# Fitting a nanobody to a HigA antidote protein

Let's begin with an aspartate. It sits on a helix of our target, offering a negative charge beside a patch of phenylalanines, leucines and a valine. The target is a bacterial addiction module antidote protein of the HigA family, and our binder is a nanobody.

The target sequence: MPIHPGETLHEDFMAPLGLSANQLAQMLEVPQNRVSEIVRGRRSVSADTALRLERAFGVSAQFWLNLQQQYDLILARRHAKGLKRIKPIAA

The starting nanobody: QVQLVESGGALVQPGGSLRLSCAASGFTFSIKSMRWYRQAPGKEREWVAGILLKYNYKSYEDSVKGRFTISRDDARNTVYLQMNSLKPEDTAVYYCAAGNTPVGISEKYLDYWGQGTQVTVSS

Folding the sequences together gives this model.
């Protein structure tokens, strides 16, 4: 099971600082449910959220977006159908 | 307890290079971040570079980007700062620091500090 960026956010950033999802949402100036849904693995980290996390934690927006892309790609590979029917171009 | 020992500070000419080492001992598996700070005489200590160990995420202060590179040797519990194209304004005592949290650049979350190593860049 790939690790959702929300697990990273919760376990490695929020929990060590004693930050709740509500507190972080207030600091990021976003709706409360955005942070809680990300932490529970139900919402993706958007570019907007990644920029806000960069400001709050000092860790680049690209770091967060890379985590999201890795998660998305792993799931897509696991659930993909018909990939081997696609023929490589020039092969 | 974690102990940090810096080494590698020296006198070097402008344009030269040095590699600083920060060796950690003790309960080192609790360390989540390691960072380099520097302090020139009469100035406040400033962040230079850092690494979030779990993610191999490296970050640098703007004035050292492209010249300094942080790296690690997990087997030796050591973090390095490779400093190239050194300038007189890089003259400072360089400190290694470590935290039990992976939070960015704030000194507030650093649990352990080394004693410092002197880097002097002059002709």
């Amino acid at each position: 099971m790939p690790i959702h960026p929300g697990e990273t956010l919760h376990e490695d950033f929020m929990a060590p600082l004693g930050l709740s999802a509500n507190q972080l949402a207030q600091m990021l100036e976003v709706p409360q449910n955005r942070v809680s849904e990300i932490v529970r693995g139900r919402r993706s980290v958007s570019a907007d959220t990644a920029l806000r996390l960069e400001r709050a934690f000092g860790v680049s927006a690209q770091f967060w977006l890379n985590l999201q892309q890795q998660y998305d790609l792993i799931l897509a590979r696991r659930h993909a159908k018909g990939l081997k029917r696609i023929k490589p171009i020039a092969a | 307890q974690v102990q940090l020992v810096e080494s590698g500070g020296a006198l070097v000419q402008p344009g030269g290079s040095l590699r600083l080492s920060c060796a950690a001992s003790g309960f080192t598996f609790s360390i989540k971040s390691m960072r380099w700070y520097r302090q020139a005489p009469g100035k406040e200590r400033e962040w230079v570079a850092g690494i979030l160990l779990k993610y191999n995420y490296k970050s640098y202060e703007d004035s050292v980007k492209g010249r300094f590179t942080i790296s690690r040797d997990d087997a030796r519990n050591t973090v390095y700062l490779q400093m190239n194209s050194l300038k007189p304004e890089d003259t400072a005592v360089y400190y290694c620091a470590a935290g039990n949290t992976p939070v960015g650049i704030s000194e507030k979350y650093l649990d352990y500090w080394g004693q410092g190593t002197q880097v002097t860049v002059s002709s």

Every structure and outcome here comes from computation, with no affinity measured. Residues are numbered sequentially along each chain, without an antibody scheme, and all mutations are in the binder.

## Trial 1: p.Lys54Trp

We start in CDR2, where Lys54 forms a salt bridge with the target's Asp12. What happens with tryptophan there? Predicted affinity falls sharply.

The variant has no reliable placement on the target, so we have no new contacts to read. Trading a flexible positive charge for a bulky neutral ring plausibly costs the attraction to the aspartate.

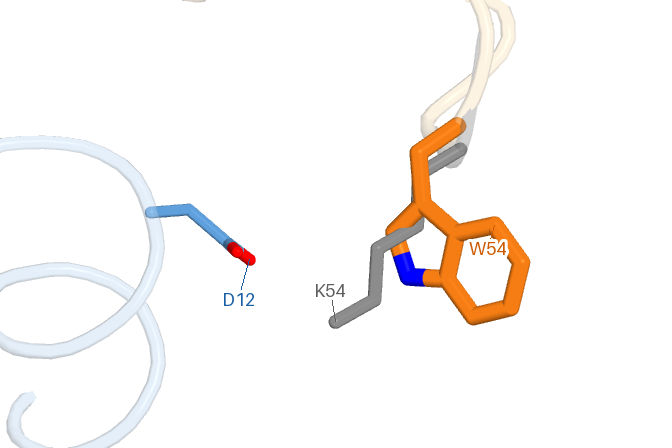
The p.Lys54Trp mutation beside target Asp12, with the old side chain gray, the new one orange and the target residue blue. Each close-up shows one of several predicted models, with close polar atoms joined by dashes; some don't hold up in repeat predictions, and the text doesn't count them.

## Trial 2: p.Leu52His

Back on the starting design, histidine replaces Leu52, a CDR2 residue resting against the target's Val59. This is predicted to weaken binding greatly.

Again the modelled complex is uncertain. A polar ring is probably a poor partner for valine's hydrocarbon surface, and we keep leucine.

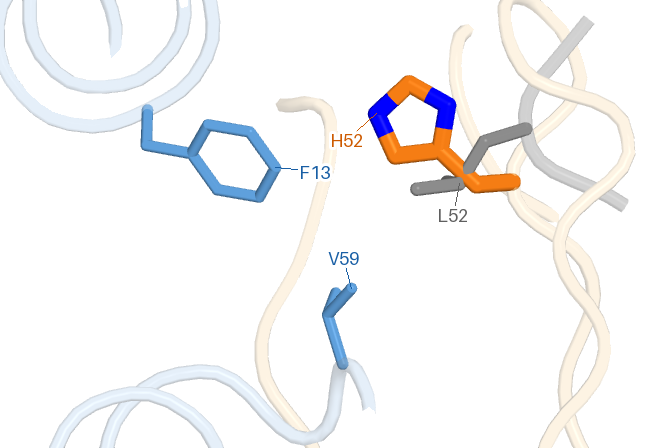
The p.Leu52His mutation with target Phe13 and Val59.

## Trial 3: p.Gly104Leu

Now to CDR3, where Gly104 shares a backbone hydrogen bond with the target's Phe57. Putting leucine here leaves predicted binding about the same, so glycine stays.

The leucine only grazes Phe57, and the hydrogen bond no longer appears. The added side chain seems to find little useful packing.

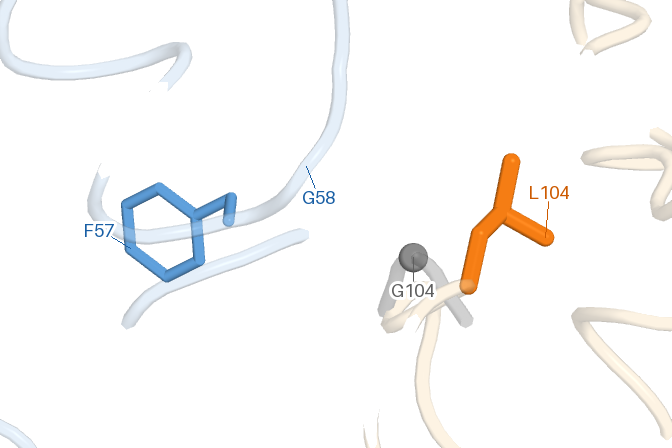
The p.Gly104Leu mutation with target Phe57 and Gly58.

## Trial 4: p.Tyr57Met

The binder's Tyr57, in CDR2, lies against target Val59 and Phe63 and hydrogen-bonds to the backbone of Ser60. Methionine in its place is expected to hurt badly.

No dependable arrangement of the complex emerges. Methionine is hydrophobic, but it lacks the flat ring and the hydroxyl, and either loss could matter.

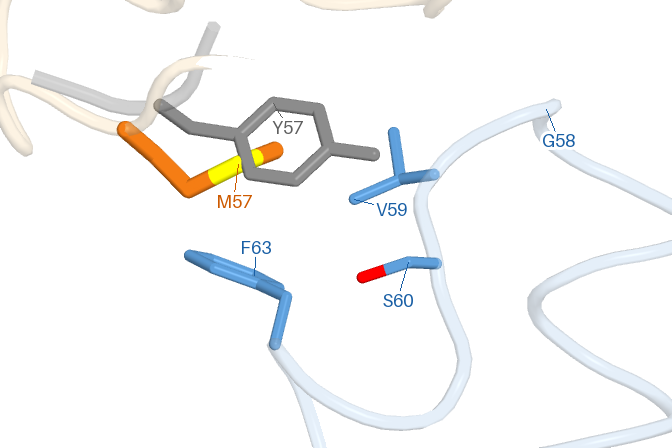
The p.Tyr57Met mutation with target Gly58, Val59, Ser60 and Phe63.

## Trial 5: p.Lys54His

We return to Lys54, the salt-bridge partner of target Asp12, with histidine. The mutation is predicted to impair binding, though less than tryptophan does.

Its placement is also doubtful. Histidine is shorter than lysine and mostly uncharged at neutral pH, so both replacements suggest that the starting design relies on this charge pair.

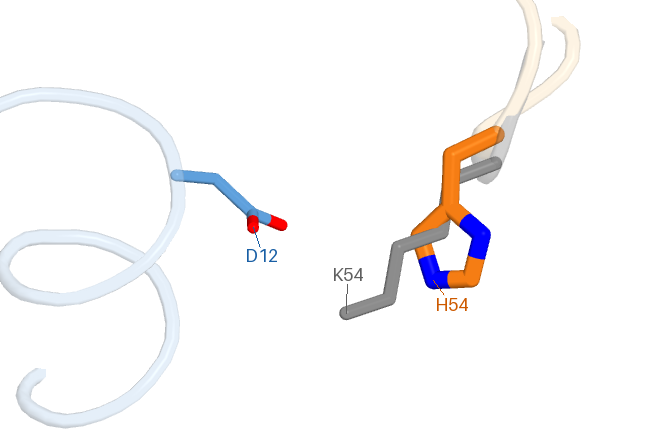
The p.Lys54His mutation beside target Asp12.

## Trial 6: p.Tyr57Arg

Next, arginine replaces Tyr57, which touches the target's Val59, Ser60 and Phe63. Relative to the starting design, predicted affinity falls steeply.

With no trustworthy complex, we can only infer why. Arginine can donate hydrogen bonds, but it brings charge to a largely nonpolar patch and, like methionine, has no aromatic ring.

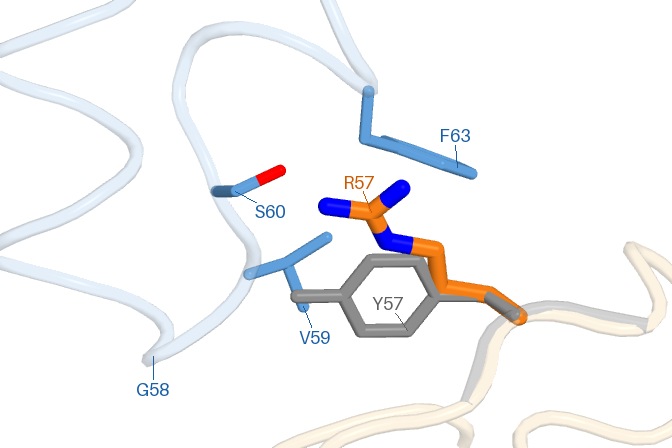
The p.Tyr57Arg variant laid onto the earlier design's pose, with target Gly58, Val59, Ser60 and Phe63.

## Trial 7: p.Pro102Gly

In CDR3, Pro102 leans on the target's Asp12. Changing it to glycine is predicted to strengthen binding greatly, and this becomes the best design so far.

Gly102 makes a backbone-to-backbone hydrogen bond with Asp12. Glycine has the amide hydrogen and flexibility that proline lacks, which may let the loop settle against the helix.

Notice that the neighbours adjust too. The binder's Lys32 now packs against Asp12 and takes over the salt bridge from Lys54, while Leu52 reaches target Phe63. Binder Tyr57 gives up its contact with Val59 and its bond to the Ser60 backbone.

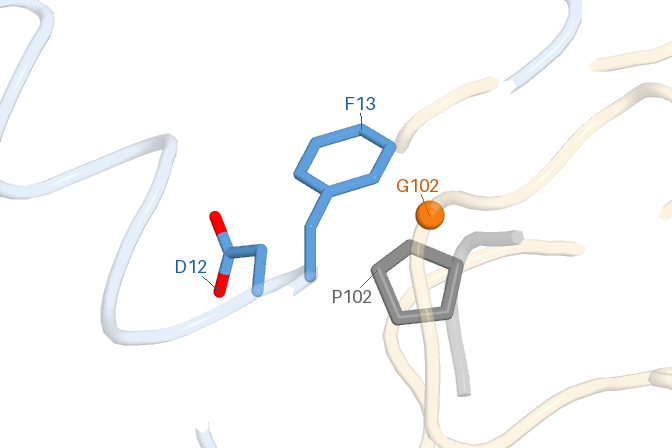
The p.Pro102Gly mutation with target Asp12 and Phe13.

## Trial 8: p.Tyr55Phe

With Gly102 carried forward, Tyr55 in CDR2 hydrogen-bonds to target Thr8 and Asp12 and nestles against Thr8, Phe63 and Leu67. Phenylalanine removes its hydroxyl. That is predicted to diminish binding severely.

The ring still touches Thr8, Asp12 and Phe63, but both hydrogen bonds and the Leu67 contact disappear. Binder Lys54 regains its salt bridge and Lys32 reaches target Pro16, apparently without compensating. The hydroxyl likely anchors the ring where polar and nonpolar surfaces meet.

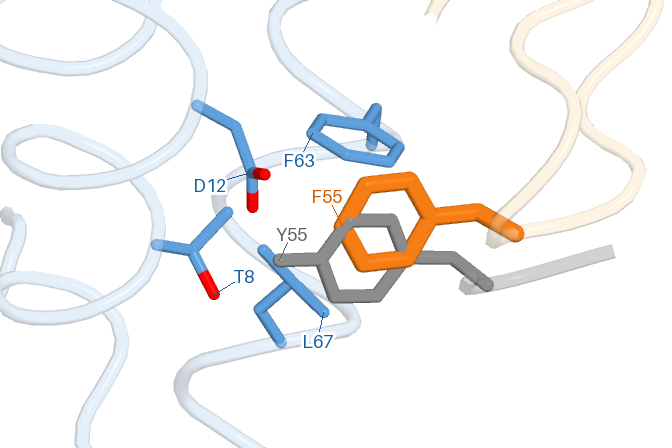
The p.Tyr55Phe mutation with target Thr8, Asp12, Phe63 and Leu67.

## Trial 9: p.Asn100Asp

Asn100, in CDR3, just brushes the target's Pro16. Swapping it for aspartate is expected to hurt, so asparagine remains.

The aspartate meets Pro16 just as lightly, while binder Thr101 loses contact with target Leu17. An added negative charge may be unwelcome at a site containing Glu11 and Asp12, although no direct contact shows this.

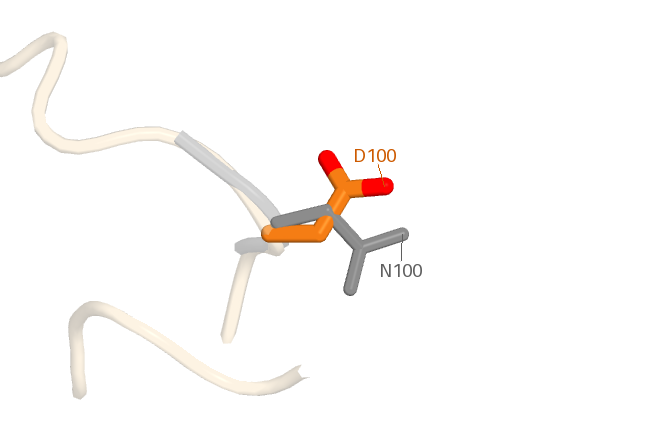
The p.Asn100Asp mutation, with no target residue close enough to draw.

## Trial 10: p.Gly104Met

We revisit Gly104 and its backbone bond to target Phe57, this time with methionine. The mutation is predicted to improve binding, and we carry it forward.

Met104 keeps that bond and adds packing against target Gly58 and Val59. Binder Tyr57 now presses on Val59 and Ser60, shifting its hydrogen bond from the serine's side chain to its backbone, while Val103 leaves target Phe57.

Why does this differ from leucine? An unbranched chain may follow the target's loop more easily. But the leucine variant still has Pro102, so the comparison is imperfect.

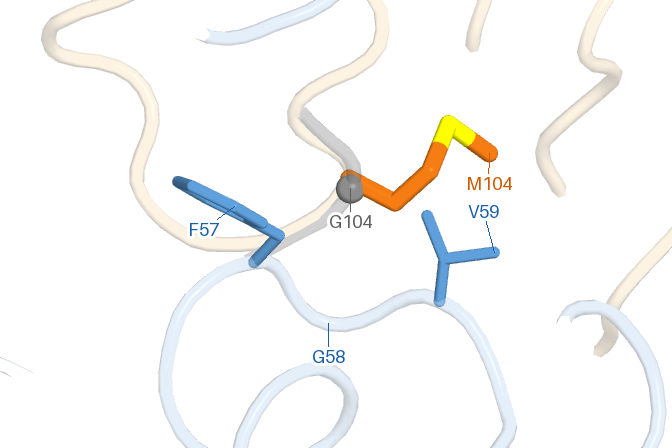
The p.Gly104Met mutation with target Phe57, Gly58 and Val59.

## Trial 11: p.Lys32Asn

In CDR1, Lys32 lies against target Asp12 and pairs with its charge. With asparagine there, predicted affinity falls below that of the best design so far.

Asn32 hydrogen-bonds to Asp12, binder Lys54 resumes its salt bridge, and Thr101 bonds to the Asp12 backbone. Val103 also replaces Ile105 against target Phe57. Despite these adjustments, a long, positive side chain at 32 seems the better way to engage the aspartate.

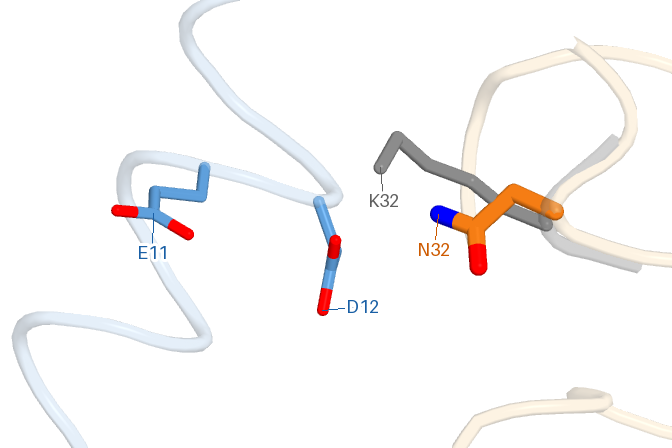
The p.Lys32Asn mutation with target Glu11 and Asp12.

## Trial 12: p.Thr101Asn

Thr101, in CDR3, sits on the target's Pro16 and Leu17. Asparagine here is expected neither to help nor to hurt, and we retain threonine.

Asn101 touches the same two residues, and binder Val103 again takes Ile105's contact with target Phe57. A side chain of similar size can apparently do the same job.

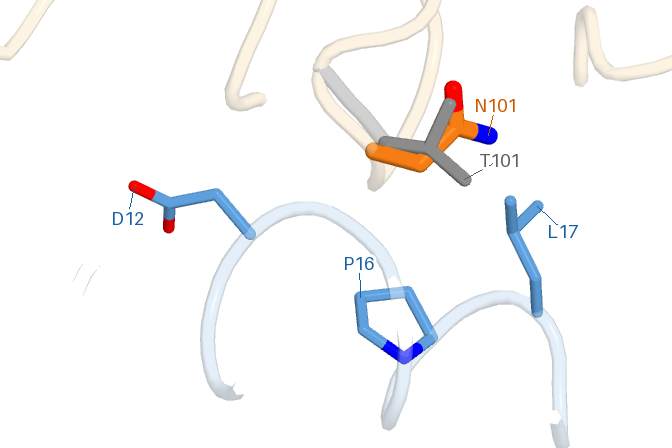
The p.Thr101Asn mutation with target Asp12, Pro16 and Leu17.

## Trial 13: p.Phe29Ser

Serine now replaces Phe29, a CDR1 residue with no consistent target contact. Predicted affinity holds about level, and the mutation is left behind.

Ser29 makes no lasting contact either, which probably explains why such a large chemical change matters so little.

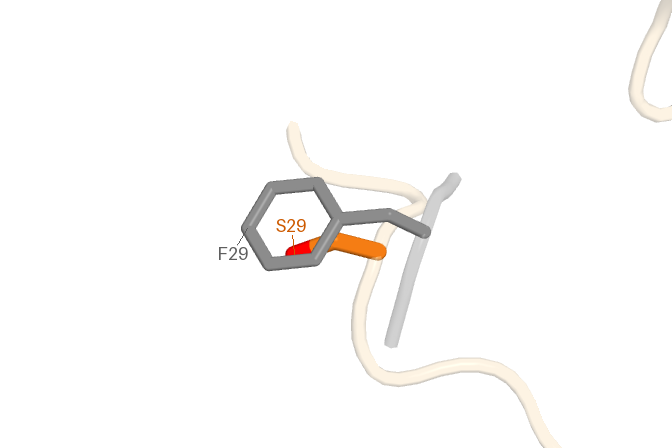
The p.Phe29Ser mutation, with no target residue near enough to show.

## Trial 14: p.Met104Tyr

Met104 covers target Gly58 and Val59 while bonding to the Phe57 backbone. What about tyrosine? It is predicted to weaken binding, so methionine stays.

Tyr104 keeps all those contacts, and the differences lie elsewhere. Binder Tyr57 stops packing against Ser60 and bonds to its side chain instead of its backbone, and Thr101 loses target Leu17. The rigid ring may nudge the rest of the interface out of position.

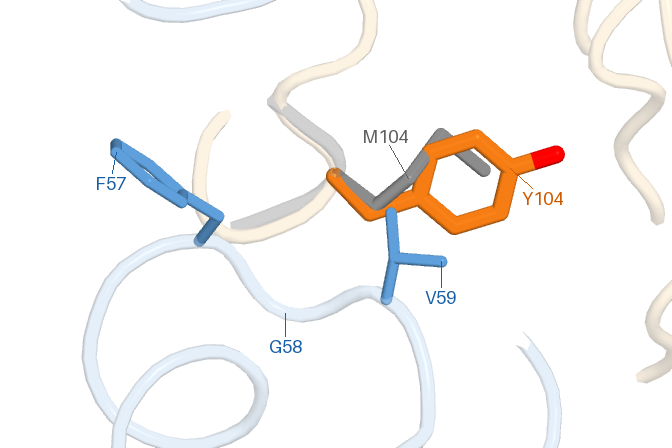
The p.Met104Tyr mutation with target Phe57, Gly58 and Val59.

## Trial 15: p.Tyr109Gly

Further along CDR3, Tyr109 rests on target Leu17, and glycine removes its side chain entirely. Predicted binding is essentially unchanged, and we keep tyrosine.

Gly109 hardly reaches Leu17. Binder Tyr55, Thr101 and Ile105 lose packing against Asp12, Leu17 and Phe57 respectively, while Thr101 gains a bond to the Asp12 backbone. The contacts don't readily explain why these losses cost so little.

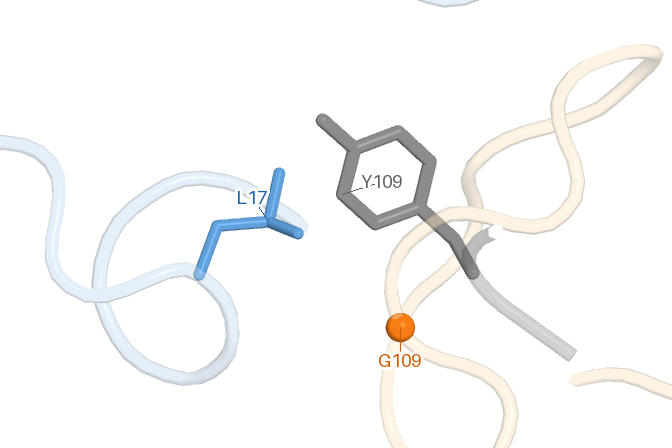
The p.Tyr109Gly mutation beside target Leu17.

## Trial 16: p.Thr101Trp

We come back to Thr101, against target Pro16 and Leu17, and try tryptophan. This is predicted to impair binding heavily.

Trp101 keeps both contacts and adds target Phe13. However, binder Lys32, Leu52 and Val103 lose packing against Asp12, Phe63 and Leu17 respectively, even as the Lys54 salt bridge returns. Since asparagine is tolerated, bulk is the likely problem, with the big ring perhaps wedging the surfaces apart.

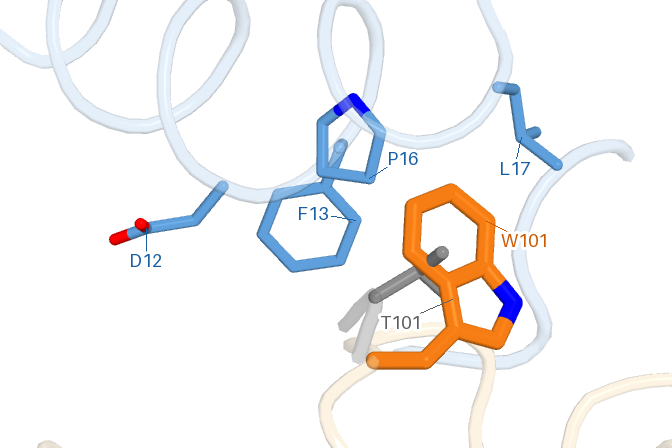
The p.Thr101Trp mutation with target Asp12, Phe13, Pro16 and Leu17.

## What this target wants

The best design overall carries p.Pro102Gly + p.Gly104Met, and its predicted affinity rises far above that of the start, with a confidently modelled interface.

Its sequence: QVQLVESGGALVQPGGSLRLSCAASGFTFSIKSMRWYRQAPGKEREWVAGILLKYNYKSYEDSVKGRFTISRDDARNTVYLQMNSLKPEDTAVYYCAAGNTGVMISEKYLDYWGQGTQVTVSS

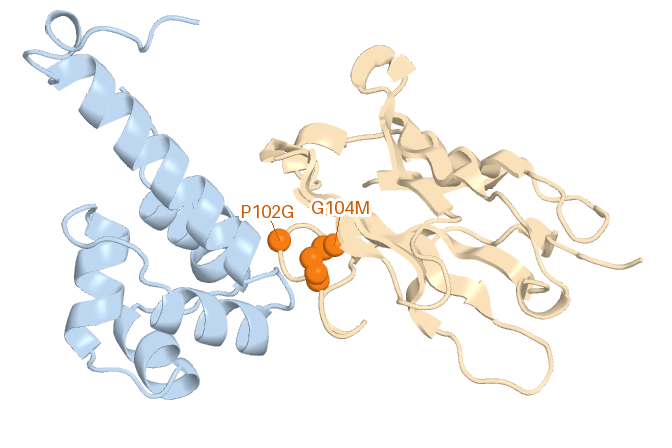
The whole final complex, with the target pale blue, the binder pale orange and p.Pro102Gly + p.Gly104Met marked by orange spheres.

So we end where we began, at the target's Asp12. The predictions favor surrounding it with a positive lysine at binder position 32, a tyrosine hydroxyl at 55 and a glycine backbone at 102.

Over the target's stretch from Phe57 to Phe63, they favor nonpolar leucine at binder position 52, aromatic tyrosine at 57 and flexible methionine at 104. Against target Pro16 and Leu17, they favor a modest side chain at 101. Binder Val103 and Ile105 add packing but are untested, while positions 29 and 109 tolerate much smaller residues.

What should we avoid? The predictions argue against histidine at 52, losing the ring at 57 or the hydroxyl at 55, negative charge at 100, and large rings at 101 or 104. They also favor leaving in place whichever lysine pairs with the target's Asp12.